# Fitting a minibinder to an Actinotalea sulfate transporter

A tryptophan offers its broad, flat ring from a helix of the target, a sulfate transporter from Actinotalea, shown here as what may be a single domain. The site around it mixes hydrophobic side chains, polar groups and accessible backbone.

Target sequence: MELQPATGVDPPAVDLDPTPGGAAVGPPPLPPAQPVPVESVPSVDEFAGSVTVTRQDDHVVVLLVGEIDVEMKDELFDALQEAARHGVAVRVDCGAVTFIDSTGISGLAWLANLAAEVPCLVAVPPVMYELLQLTGMDHVFRFAT

Starting minibinder, 66 residues: SVEESLERLASIMENAKNYPSPDDFLDAIREEIEKMSEEEIIEVFEEAKKQGEGQTAFFAFAYLLN

All structures and outcomes here come from computation, and none has been measured.

At the start, binder P22 and F25 rest against that tryptophan, target W110. Binder P22 and L26 cover target F77, and binder D23 forms a salt bridge with target K73. On the binder's fourth helix, Q55 hydrogen-bonds to target N113, while F58 nestles among target S102, I105, S106, T135 and M137.

Each mutant is made from, and compared with, the best design so far, called the reference.

## The target's backbone around T135

The first mutant combines A57S and L65N on the fourth helix, and its predicted grip on the target tightens. Binder A57 only grazes target T135, whereas serine adds a hydroxyl and hydrogen-bonds to that residue's backbone. Binder F58 gains a backbone-to-backbone bond there too, and binder K49, already bonded to the backbone of target L134, now reaches Q133 and G136. Position 65 makes no lasting contact either way, so the serine is the likelier cause, though it is not tested alone. Both edits enter the reference.

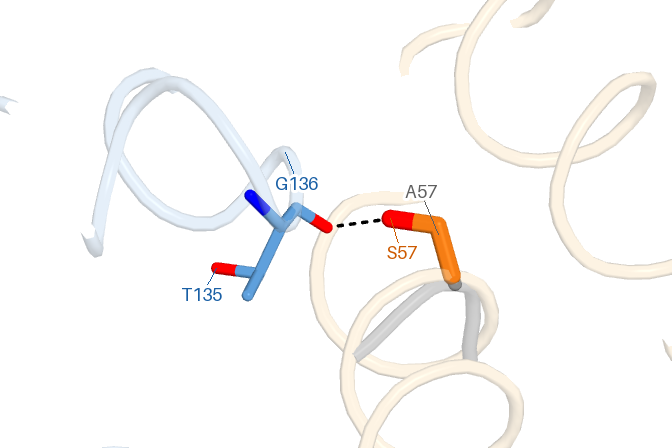
Binder edit A57S, with the old side chain in gray and the new in orange, beside target T135 and G136 in blue. Here and below, any dashes link polar atoms that lie close in one sampled model; the discussion ignores those that don't recur across predictions.

F45Y with F61V may render the binder far less potent than the reference, according to the prediction. The new tyrosine on the third helix bonds to the backbone of target L134, but valine gives up the packing of binder F61 against target L134 and T135. Binder K49 also lets go of target Q133 and G136. The added hydrogen bond apparently cannot repay these losses.

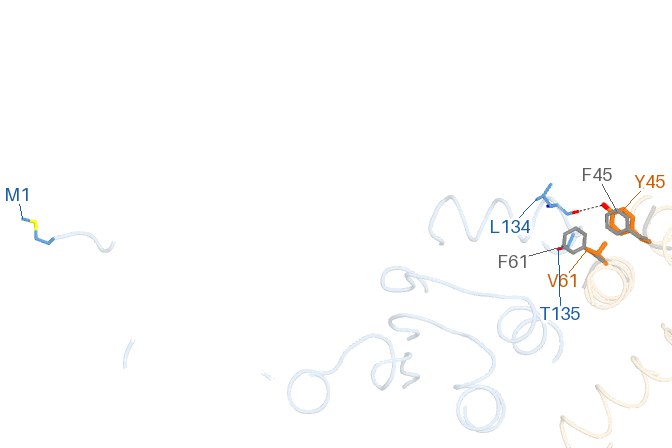
Binder edits F61V and F45Y near target L134 and T135.

## The helical face and its neighboring loop

For D23S with A62L, the computed outcome for target engagement is a large loss. Leucine on the fourth helix fills out a marginal contact with target S102, but the neutral serine on the second helix forfeits the salt bridge to target K73. Losing that charge pair is a plausible cost, and the reference stands.

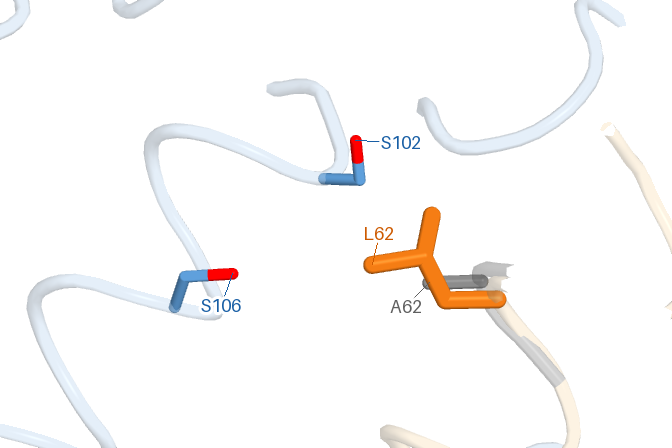
Binder edit A62L beside target S102 and S106.

F25S and K49R render the binder much less potent in the model. No reliable bound arrangement emerges, so only the old contacts offer clues. Serine removes the ring that lay against target W110, and arginine, although still positive, may not fit where lysine met the backbone of target Q133 and L134.

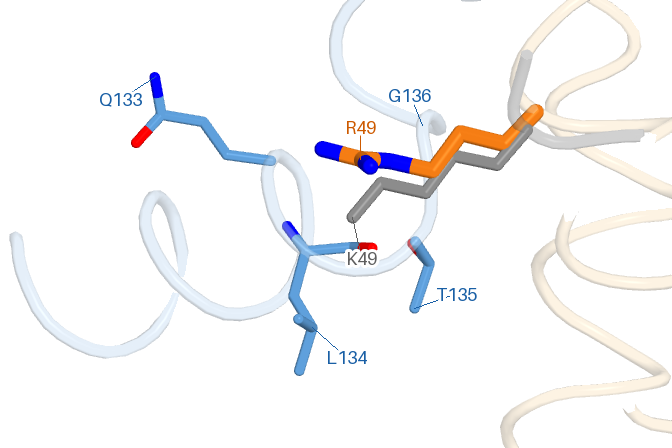
Binder edit K49R with target Q133, L134, T135 and G136.

With F25M and L26M on the second helix, the modelled grip loosens sharply. The methionines still touch target W110 and F77, respectively, and binder M26 adds target S106, though binder K49 loses its bond to target Q133. These contacts hardly explain so large a drop; flexible chains may simply cost more to hold in place.

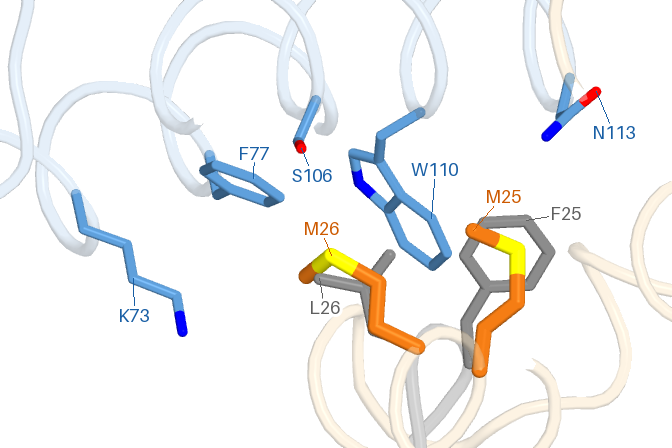
Binder edits L26M and F25M among target F77, S106 and W110.

G54A with F58L, both on the fourth helix, is predicted to leave the binder less potent. Alanine settles against target G136 and M137, which glycine only skims. Leucine keeps much of the phenylalanine's packing but loses target S102 and the backbone bond to T135, suggesting that it fills this patch less completely.

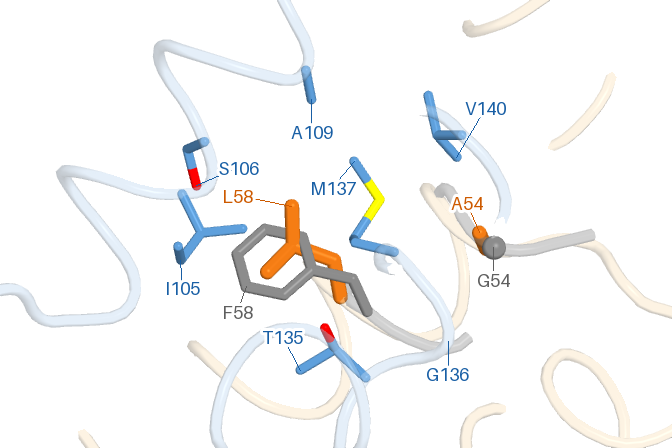
Binder edits F58L and G54A with target I105, S106, T135, G136 and M137.

The expected result of F59M with A62S is a large loss of engagement. Binder F59 lies across target S106 and A109, whereas methionine finds no stable partner. Position 62 remains at the fringe of target S102, so the missing ring is the more evident suspect.

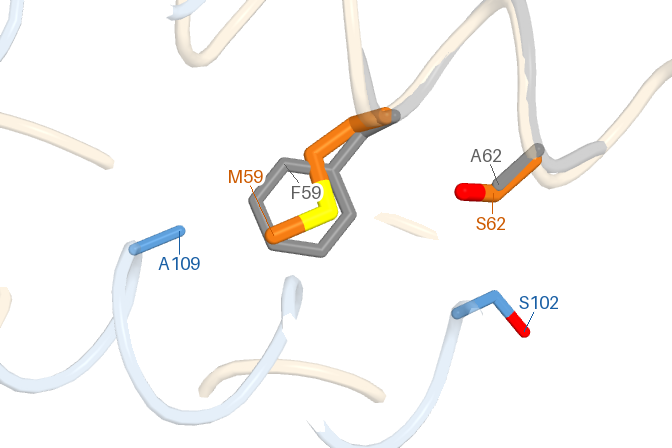
Binder edits F59M and A62S near target S102 and A109, with the old binder laid onto the new pose.

K49L together with F58L makes the binder far less potent by prediction, and its placement on the target becomes uncertain. A leucine side chain cannot donate lysine's hydrogen bonds to the backbone of target Q133 and L134, which may compound the removal of the binder's F58 ring. The reference still carries only A57S and L65N.

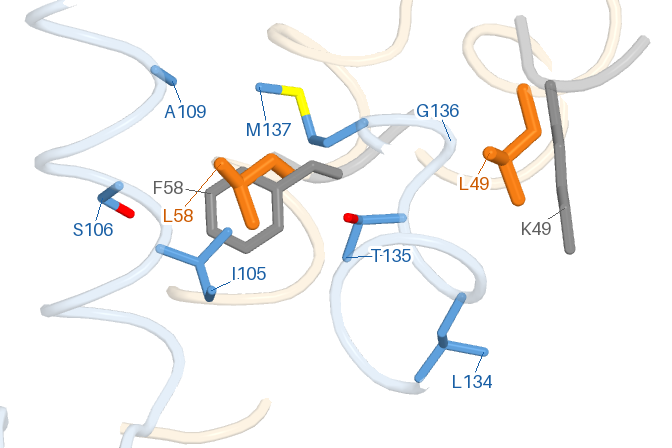
Binder edits F58L and K49L with target I105, S106, L134, T135 and M137.

## The margins of the interface

The computed grip of the F45M, N65K mutant loosens. Binder F45 brushes target L134 and T135, methionine loses even that touch, and position 65 stays out of steady contact. The backbone bond between binder F58 and target T135 also disappears, so F45 may help support nearby contacts.

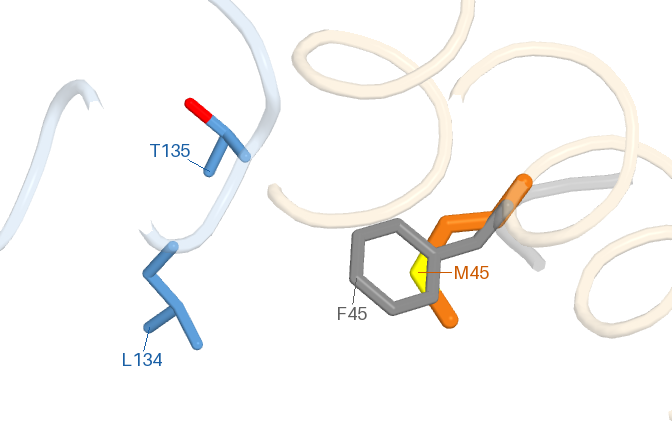
Binder edit F45M near target L134 and T135.

S21W with G54L may, by the model's estimate, make the binder far less potent. Binder S21, in a loop, sits at the edge of target W110, and binder G54 lies close to target G136 and M137. Both edits add considerable bulk, so crowding is possible, but there is no dependable bound structure to confirm it.

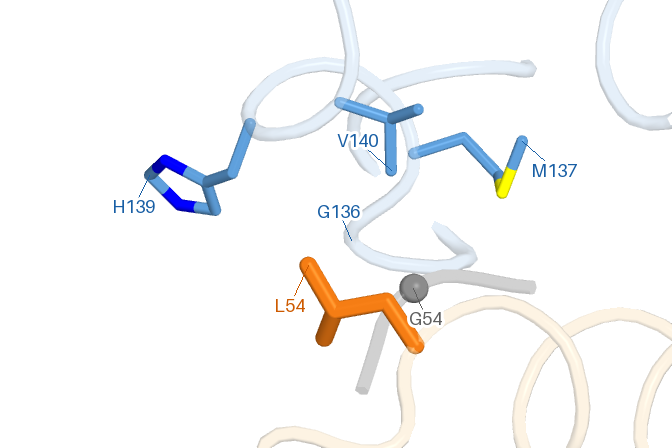
Binder edit G54L facing target G136, M137, H139 and V140.

For M13V with N66Q, the predicted outcome is improved engagement. Position 13, on the binder's first helix, only grazes target N113 before and after, while the terminal residue 66 has no lasting partner. Binder F59 even loses its packing against target A109, so the contacts do not explain the gain. Both edits join the reference.

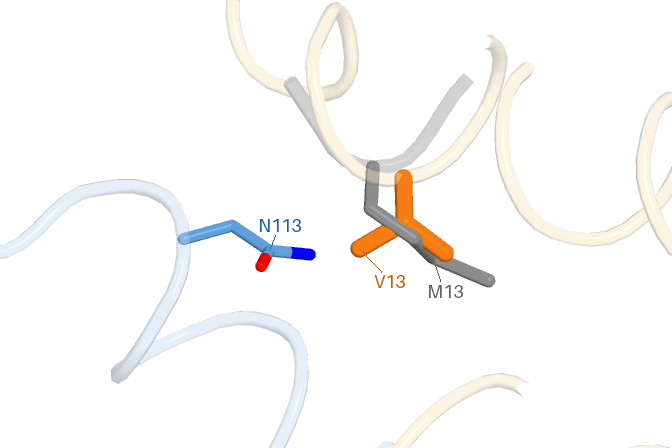
Binder edit M13V beside target N113.

## The hydrophobic patch at L134 and M137

S21Y and F61I render the modelled binder much less potent. The tyrosine finds no steady contact, and isoleucine loses the hold of binder F61 on target L134 and T135, although binder Q55 and F59 gain packing. Like valine, isoleucine branches near the backbone and probably lacks the ring's reach.

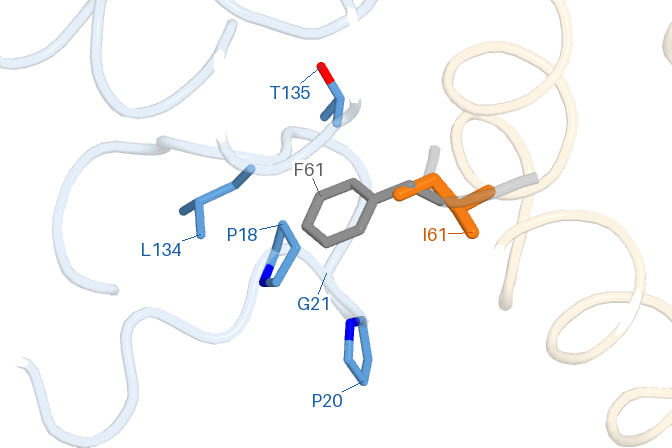
Binder edit F61I near target L134 and T135.

With F58W and F61M, the predicted grip loosens greatly. Tryptophan retains the old ring's neighbors, adds target L131 and hydrogen-bonds to target S106. However, the backbone bond to target T135 goes, binder M61 makes no stable contact, and the whole binder shifts. A residue can gain contacts while the overall fit suffers.

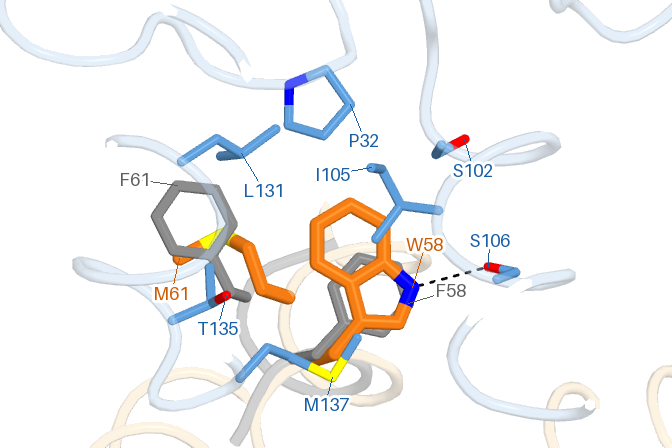
Binder edits F58W and F61M among target S102, I105, S106, L131, T135 and M137.

## From K73 to W110 and N113

D23S with L26Q is expected to leave the binder less potent than the reference. The salt bridge to target K73 vanishes again, and polar glutamine only skims target F77, where leucine packed. Either loss could contribute, and neither edit is kept.

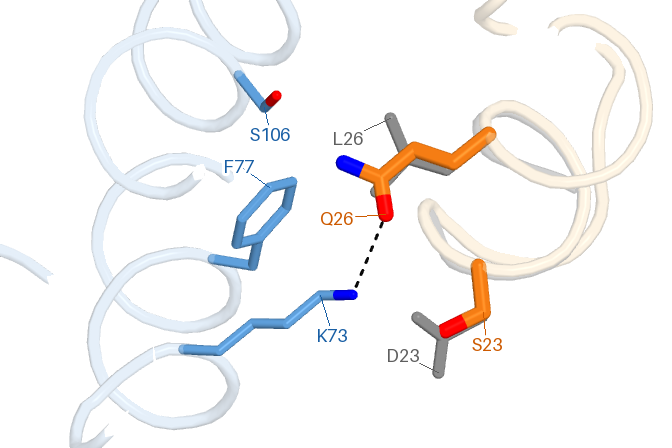
Binder edits L26Q and D23S with target K73, F77 and S106.

The computed outcome of V13L, F25Y and G54I is a large loss of engagement. Binder position 13 remains marginal, and tyrosine preserves the contact with target W110. Isoleucine presses against target G136, M137, H139 and V140, and the binder docks differently, perhaps because it needs the close approach that glycine allows.

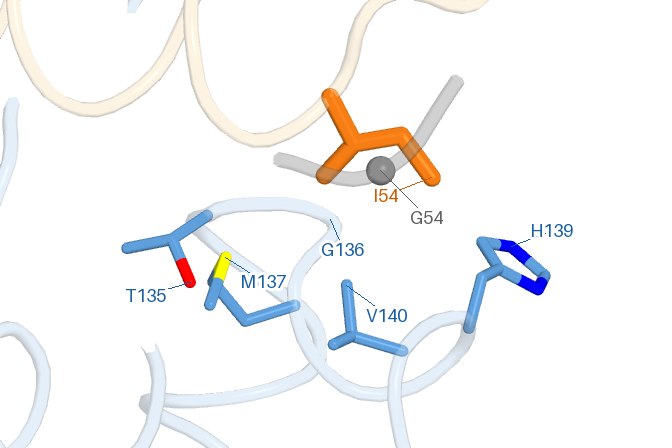
Binder edit G54I with target T135, G136, M137, H139 and V140.

F25M with Q55L renders the binder far less potent in the prediction, with no trustworthy bound structure. Methionine removes the aromatic partner of target W110, and leucine lacks the polar group with which glutamine bonded to target N113. Both changes may matter.

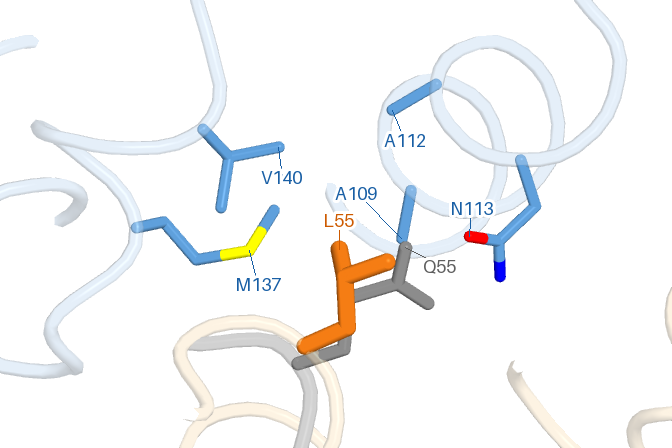
Binder edit Q55L near target A109, N113, M137 and V140.

The modelled grip of the K17P, F25W, Q55S mutant tightens. Proline on the first helix rests against target L114, which lysine only brushed. The larger ring of binder W25 spans target A109 as well as W110. Serine gives up glutamine's packing against target A109 and M137 but keeps a hydrogen bond to N113, while binder A16 gains target W110 and L114. Fuller coverage around the target's tryptophan may explain the gain, though no edit can be credited alone. All three are kept.

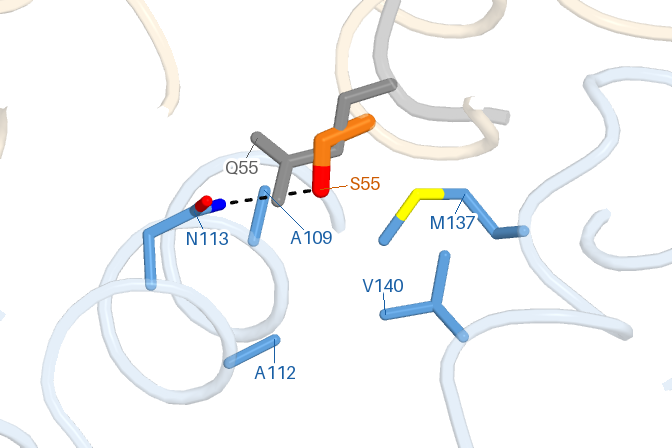
Binder edit Q55S near target A109, N113, M137 and V140.

## The whole interface

The best design carries M13V, K17P, F25W, Q55S, A57S, L65N and N66Q, and its predicted binding is far better than that of the start.

Final sequence: SVEESLERLASIVENAPNYPSPDDWLDAIREEIEKMSEEEIIEVFEEAKKQGEGSTSFFAFAYLNQ

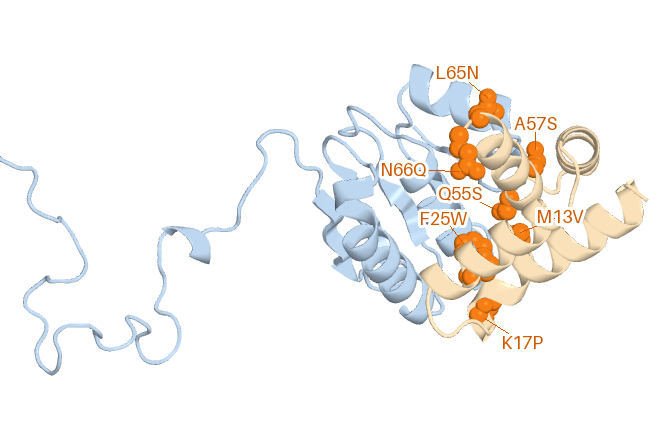
The final complex, with the target in pale blue, the binder in pale orange and side chains that differ from the start as orange spheres.

Because the edits come in groups, preferences at single positions remain inferences. Around target F77, W110 and L114, the predictions favor a nonpolar cover from binder A16, P17, P22 and L26, with a broad ring at W25 and an acidic D23 alongside to meet target K73. On the binder's fourth helix, they favor phenylalanine at 58, 59 and 61, with F45 nearby on the third. They also favor well-placed hydrogen bonds: binder K49 and S57 to the target backbone from Q133 to T135, and a polar residue at binder position 55 for target N113.

The predictions argue against adding bulk at binder G54, trading the interface rings for aliphatic chains, or removing the groups that meet target K73, N113 and the backbone beside G136.